An arginine on one strand of our target catches the eye first, because the CDR3 loop of our starting nanobody gathers around both its side chain and its backbone. The target is bL21, a protein of the bacterial large ribosomal subunit. Every structure and binding effect here is a prediction, and any of them may be mistaken.

The target sequence: MYAVIRSGGKQYRVSEGDVLRVEKLPAEVGETVQFDDVLMVGSGSEVKIGTPHVEGGSVKAEVLEQDRHRKVEVTKFKRRQGYRRHHGHRQPYTQVKITGISAG

The starting nanobody, numbered sequentially rather than by an antibody scheme: QVQLVETGGGLVQAGGSLRLSCAASGNPSDFIIMGWFRQAPGKQRELVAAIDWDGPTYYADSVKGRFTISRDNTKGSVYLQMNSLKPEDTAVYYCAAWLFLSDGRVEEYWGRGTQVTVSS

A model of the two together, with the target as the first chain:
């Protein structure tokens, strides 16, 4: 069973047990979040495709990591210029583990 | 950029047949589901049929046994054979496709639609 969810303006194909990075969510590490913006659910030879949403569809996930406030760890050997600012700007993300999919 | 173009719509008498075609510009090889939706005036858009890239098909109950979805991977096309047409099949028919990217993202594409009118 898989679902397609929309979160943060992007769509993701997810299955139970998947670990993925989504656009940052306002949640704490260890918190359970629910994605209600479910666009498709596929299971074996069946598919439900929403117009735009699958009625009653939901996906639950556990927050594993939040990136935006992450600090660069100081190593045993410091490089002077490498520690003056966070290196390598990335889009903020939330890492989640998919714990359940409901087709409604 | 994928573009979907529907052809084959028109006017047909009840009991007749039509074959809809949908061509995708560019034929992405990754995990594409294609399908047909329809919308009658004043009603919600509904799924008619869908086909996975590896062959599994789905049909709405209202069209089972009358409609057949198929695809031609060499042309990047999907087809809907519509037999035993009824006035209630009258709608604008839309082609849609979902591209599953290797990073887990999904891109959704829609055609502009083609009118099917079934007269009694």
């Amino acid at each position: 069973m898989y679902a397609v969810i929309r979160s943060g303006g992007k769509q993701y194909r997810v299955s139970e047990g998947d670990v993925l990075r989504v656009e940052k969510l306002p949640a704490e590490v260890g918190e359970t979040v629910q994605f209600d913006d479910v666009l498709m659910v596929g299971s074996g030879s069946e598919v439900k495709i929403g117009t735009p949403h699958v009625e009653g569809g939901s996906v639950k996930a556990e927050v594993l990591e939040q990136d935006r406030h992450r600090k660069v760890e100081v190593t045993k050997f410091k490089r002077r210029q490498g520690y003056r600012r966070h290196h390598g700007h990335r889009q903020p993300y939330t890492q989640v583990k998919i714990t359940g999919i409901s087709a409604g | 950029q994928v573009q979907l173009v529907e052809t084959g719509g028109g006017l047909v008498q009840a009991g007749g047949s039509l074959r809809l075609s949908c061509a995708a510009s560019g034929n992405p090889s990754d995990f594409i589901i294609m399908g047909w939706f329809r919308q009658a005036p004043g009603k919600q858009r509904e799924l008619v049929a869908a086909i996975d890239w590896d062959g599994p098909t789905y049909y709405a109950d209202s069209v089972k046994g009358r409609f057949t979805i198929s695809r031609d991977n060499t042309k990047g096309s999907v087809y809907l054979q519509m037999n035993s047409l009824k006035p209630e099949d009258t709608a604008v028919y839309y082609c849609a496709a979902w591209l599953f990217l290797s990073d887990g993202r999904v891109e959704e594409y829609w055609g502009r639609g083609t009118q099917v009118t079934v007269s009694s």

That arginine is the target's Arg13. The binder's Val106 nestles between it and the target's Val4, Gln11 and Tyr12, while binder Trp98 rests on target Met40 and Ile49. Each step changes the template, our best design so far. Replacements are always in the binder, and the partners they touch belong to the target.

We begin with p.Thr57Asn/p.Gly104Asp/p.Val106Leu, and computed binding goes down sharply. No reliable pose emerges. In the template, Gly104 and Val106 make backbone hydrogen bonds to Arg13 and Gln11 respectively, so CDR3 may be disturbed, but we cannot single out a replacement.

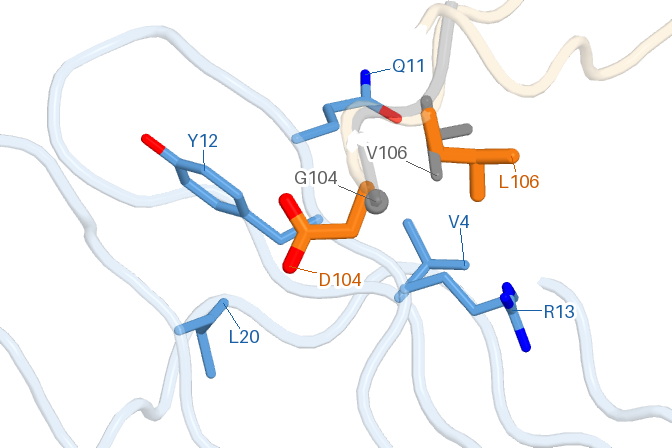
Here p.Val106Leu/p.Gly104Asp is overlaid on the template's pose near target Gln11, Tyr12 and Arg13, with old side chains gray, new ones orange and target residues blue. Each close-up shows one of several predicted models, with close polar atoms joined by dashes; only those that persist from model to model count as bonds in the text.

With p.Thr57His/p.Gly104Met/p.Arg105Trp, the modelled interface deteriorates badly, leaving no trustworthy pose. Arg105 had rested on Tyr12, and two bulky newcomers side by side might crowd that strand.

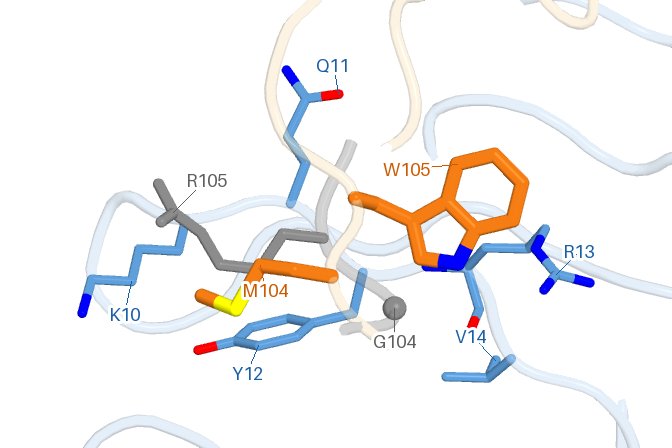
The p.Arg105Trp/p.Gly104Met replacements, overlaid on the template's pose by target Lys10 through Val14.

Next, p.Trp53Ser is predicted to be helpful and becomes the template. Neither side chain at this CDR2 position holds a lasting target contact, so the effect seems indirect. Binder Ile32 now reaches Tyr2 and Arg13, and Ile33 reaches Val47. Meanwhile, Phe100 leaves Tyr2 and Val4, and Gly104 loses its bond to Arg13.

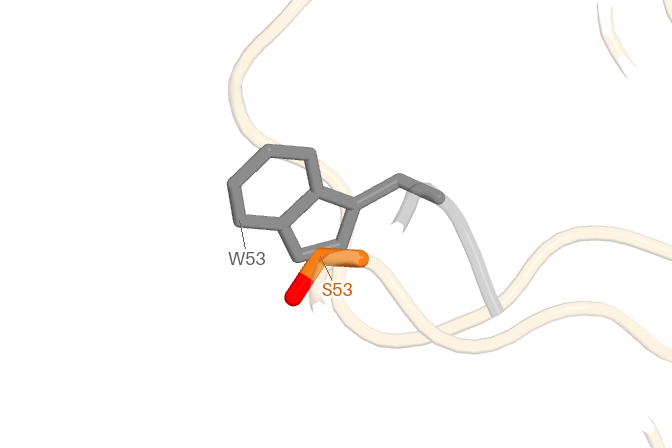
The p.Trp53Ser replacement, with no target residue near enough to draw.

The replacement p.Trp98Leu is expected to reduce affinity greatly. The broad tryptophan ring covered Met40 and Ile49, and with leucine there is no dependable pose. Perhaps a short, branched side chain cannot span this hydrophobic patch.

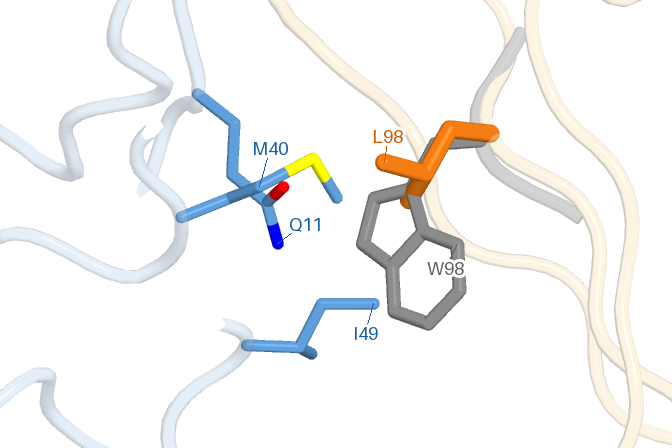
The p.Trp98Leu replacement, overlaid on the template's pose near target Gln11, Met40 and Ile49.

For p.Asp52Asn/p.Tyr58Trp/p.Phe100Leu, predicted binding is reduced. Asn52 gains a hydrogen bond to Tyr2, and Leu100 still meets Arg13. But Tyr58 had bonded to the backbone of Ser43 and lain along Ser45, Glu46 and Val47, whereas tryptophan keeps only Val47. That may contribute, as may binder Ile32 leaving Tyr2.

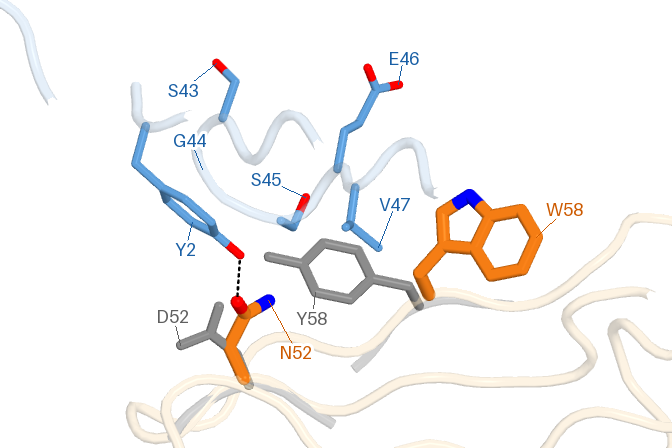
The p.Tyr58Trp/p.Asp52Asn replacements beside target Tyr2 and Ser43 through Val47.

Now p.Ile32Tyr/p.Tyr58Trp/p.Arg105Lys, and computed binding goes down steeply. Trp58 again holds only Val47, Tyr32 keeps Tyr2 but misses Arg13, and Lys105 puts its positive charge near Lys10. Any of these could be costly.

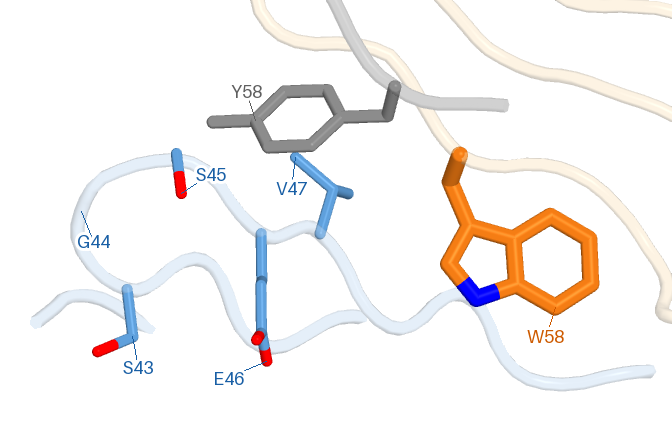
The p.Tyr58Trp replacement beside target Ser43 through Val47.

The combination p.Phe100Leu/p.Arg105Val/p.Val106Lys is predicted to be very harmful, and yields no credible pose. Lysine at 106 would bring a long, positive side chain into valine's place beside Arg13, a plausible problem, though not one tested alone.

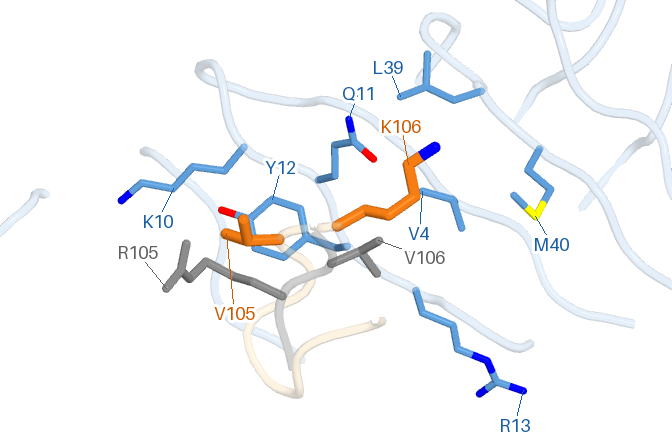
The p.Val106Lys/p.Arg105Val replacements near target Val4, Lys10 through Arg13, and Met40.

After p.Glu108Thr, the modelled interface deteriorates. Threonine hydrogen-bonds to Gln11 just as glutamate did, so that contact explains little. Elsewhere, binder Ile32 and Ile33 let go, and Phe100 and Gly104 recover their starting contacts, as though the shift from p.Trp53Ser were undone.

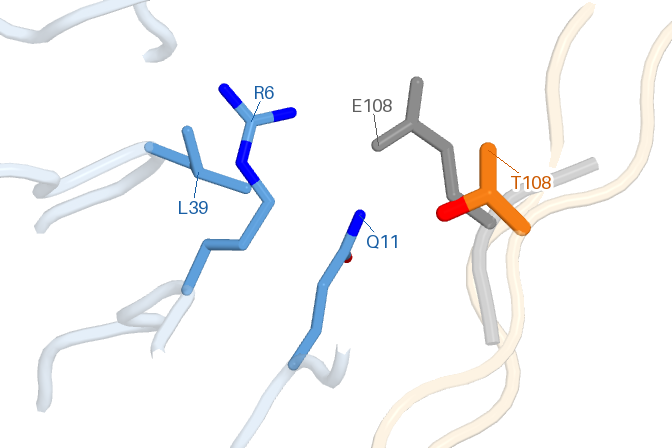
The p.Glu108Thr replacement near target Arg6, Gln11 and Leu39.

Taken alone, p.Val106Leu leaves predicted binding greatly reduced, with no settled pose. This replacement could therefore account for our first step by itself. Valine's niche among Val4, Gln11, Tyr12 and Arg13 seems too snug for even one extra carbon.

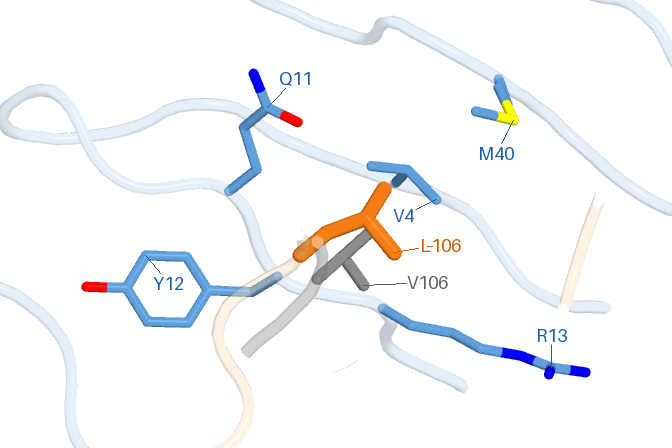
The p.Val106Leu replacement among target Val4, Gln11, Tyr12 and Arg13.

In CDR2, p.Asp52Ile is expected to reduce affinity severely, and the pose becomes uncertain. Aspartate only grazed Tyr2, so the contacts hardly explain this. A polar side chain may be needed to shape the loop or face the tyrosine's hydroxyl.

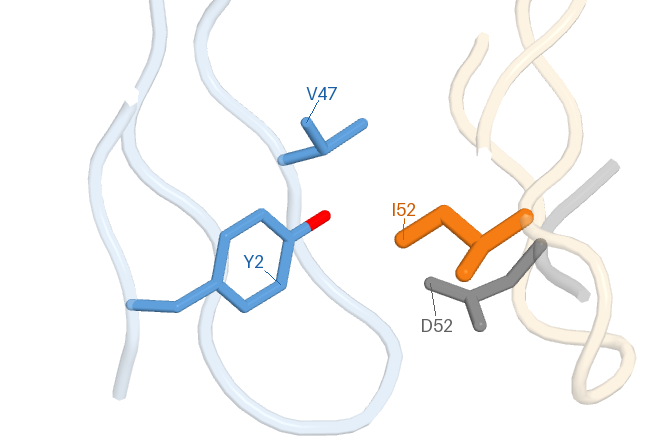
The p.Asp52Ile replacement near target Tyr2 and Val47.

Computed binding for p.Trp98Leu/p.Arg105Glu/p.Glu108Ser goes down a long way, without a convincing pose. Leu98 did as much alone, so we learn little about removing Arg105 from Lys10 and Tyr12, or Glu108 from Gln11.

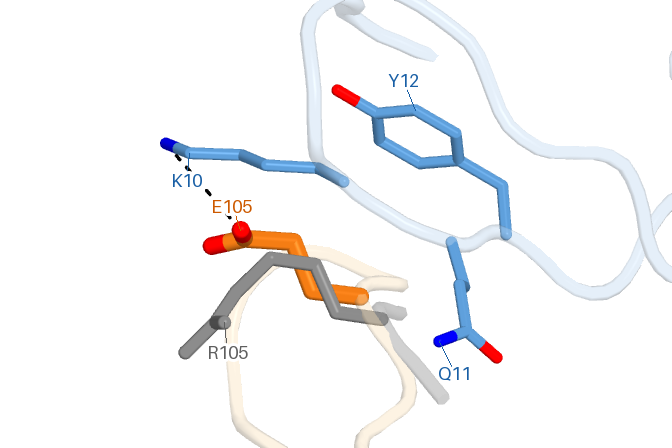
The p.Arg105Glu replacement beside target Lys10, Gln11 and Tyr12.

With p.Tyr58Gly, predicted binding is essentially unchanged, and we keep the template. The ring's contacts dwindle to a brush with Val47, but its neighbors seem to compensate: binder Ala50 meets Ile49, Pro56 meets Glu46, and Thr57 makes a backbone hydrogen bond with Ser45. Tyrosine's bond to Ser43 is apparently dispensable.

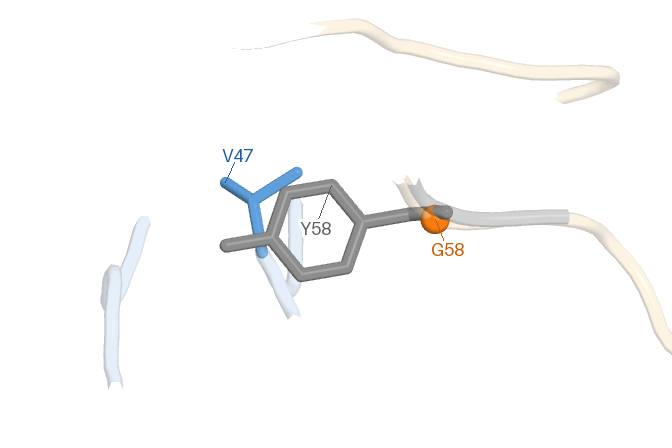
The p.Tyr58Gly replacement near target Val47, with the old binder overlaid on the new pose.

Then comes p.Val106Tyr, predicted to be strongly harmful. No reliable pose survives. Like leucine and lysine, tyrosine is larger than valine, which supports the idea of limited room against Gln11 and its neighbors.

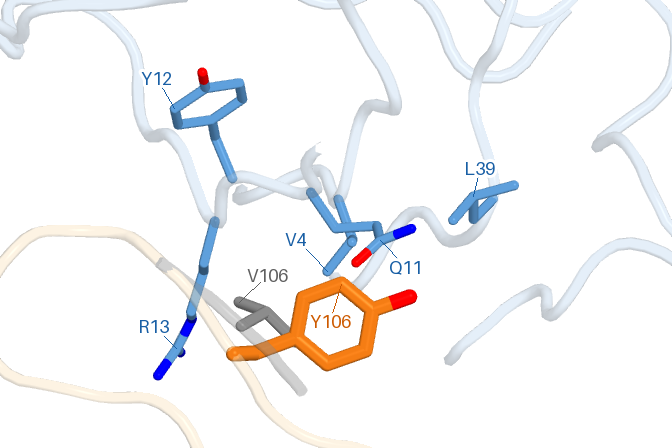
The p.Val106Tyr replacement among target Val4, Gln11, Tyr12, Arg13 and Leu39.

With p.Gly104His, the modelled interface improves, and we carry it forward. Glycine merely skimmed Tyr12 and Arg13. Histidine restores the backbone bond to Arg13, hydrogen-bonds to Asp18 and lies against Leu20. A polar ring plausibly suits this pairing of an acid with a hydrophobic neighbor. Binder Arg105, however, now sits close to the like-charged Lys10.

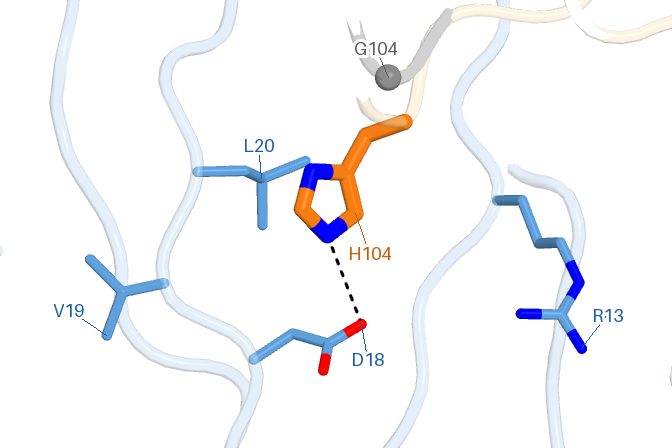
The p.Gly104His replacement beside target Arg13, Asp18, Val19 and Leu20.

The set p.Ile32Leu/p.Pro56Arg/p.Trp98Met is expected to enhance affinity and gives our new template. Proline hardly reached Gly44, whereas arginine stretches along Gly42 through Glu46 and bonds to Gly44's backbone. Binder Thr57 adds backbone bonds to Ser45 and Val47, although Glu108 loses its bond to Gln11. Leu32 retains Tyr2 and Arg13. Met98 keeps Met40 and trades Ile49 for Val4, perhaps bending where leucine could not. No single replacement can claim the credit.

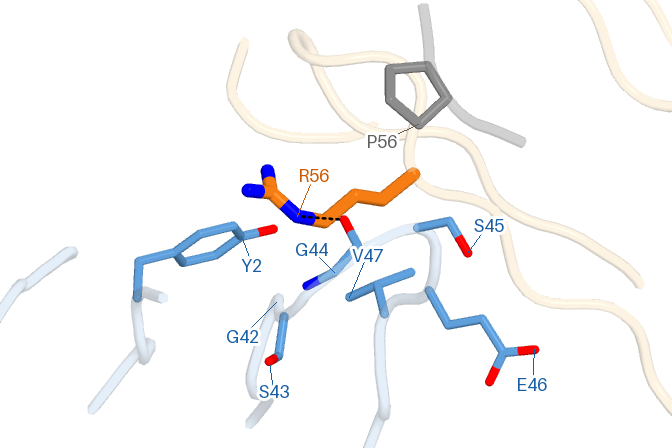
The p.Pro56Arg replacement beside target Tyr2 and Gly42 through Val47.

Under p.Ala50Gly/p.Arg56Lys/p.His104Arg, computed binding goes down. Arg104 forms a salt bridge with Asp18, but Lys56 only brushes Gly44, and Gly50 gives up a faint contact with Ile49. Also gone are binder Thr57's bond to Ser45 and one that Asp52 had by now made to Tyr2. The looser CDR2 may outweigh the salt bridge.

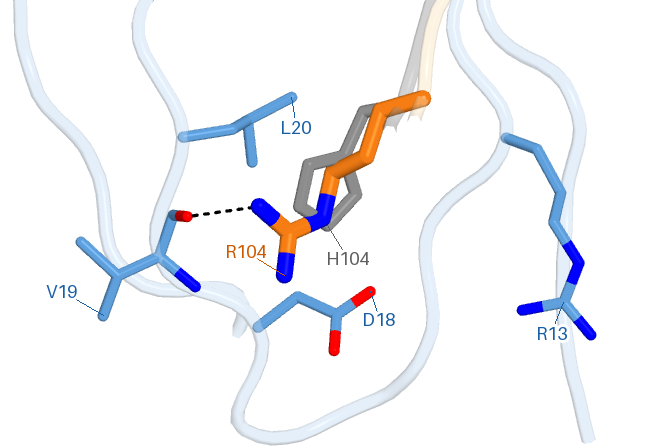
The p.His104Arg replacement beside target Arg13, Asp18, Val19 and Leu20.

For p.Thr57Leu/p.Tyr58Arg/p.Arg105Glu, predicted binding is improved, and the template moves on. Leu57 keeps the backbone bonds to Ser45 and Val47. Arg58 covers Val47 as well as Ile49, which tyrosine touched in the template. Glu105 leaves Tyr12 but stays against Lys10, removing the like-charge pairing. That relief may help, though these replacements arrive together.

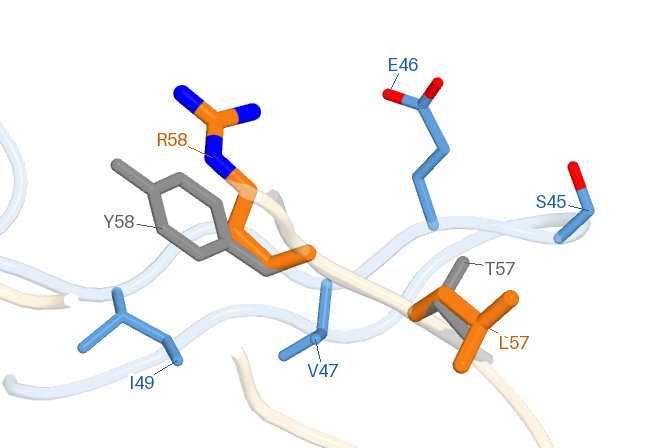
The p.Thr57Leu/p.Tyr58Arg replacements beside target Ser45, Glu46, Val47 and Ile49.

This is our best design overall, with a confidently modelled interface and far better predicted binding than the start. It carries p.Ile32Leu/p.Trp53Ser/p.Pro56Arg/p.Thr57Leu/p.Tyr58Arg/p.Trp98Met/p.Gly104His/p.Arg105Glu.

Its sequence: QVQLVETGGGLVQAGGSLRLSCAASGNPSDFLIMGWFRQAPGKQRELVAAIDSDGRLRYADSVKGRFTISRDNTKGSVYLQMNSLKPEDTAVYYCAAMLFLSDHEVEEYWGRGTQVTVSS

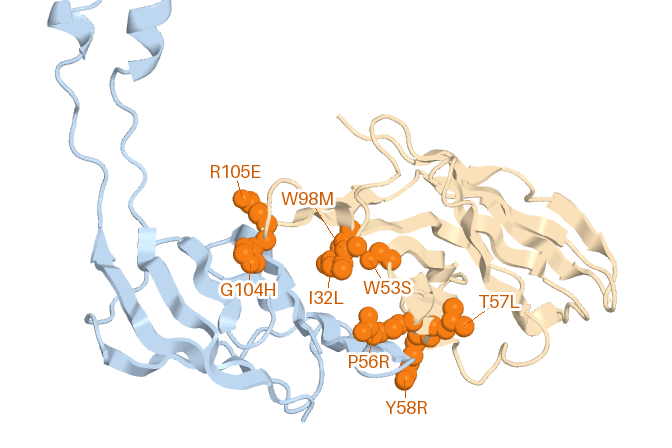
The whole final complex, with the target pale blue, the binder pale orange and side chains that differ from the start as orange spheres.

So what does this target want? In CDR3, the predictions favor backbone bonds to Gln11 and Arg13, with a compact valine at binder position 106 and a histidine at 104 reaching Asp18 and Leu20. They favor tryptophan or methionine at 98 against Met40, and aliphatic side chains at 32 and 33 against Tyr2 and Val47. In CDR2, they favor a small serine at 53, aspartate at 52 facing Tyr2, and backbone bonds from 57 to Ser45 and Val47, while 58 is more flexible in its needs. Arginine at 56 along the Gly44 loop and glutamate at 105 beside Lys10 also look suitable, though their support comes only from combined replacements. What the predictions disfavor is a larger side chain at 106, leucine at 98, isoleucine at 52 and threonine at 108.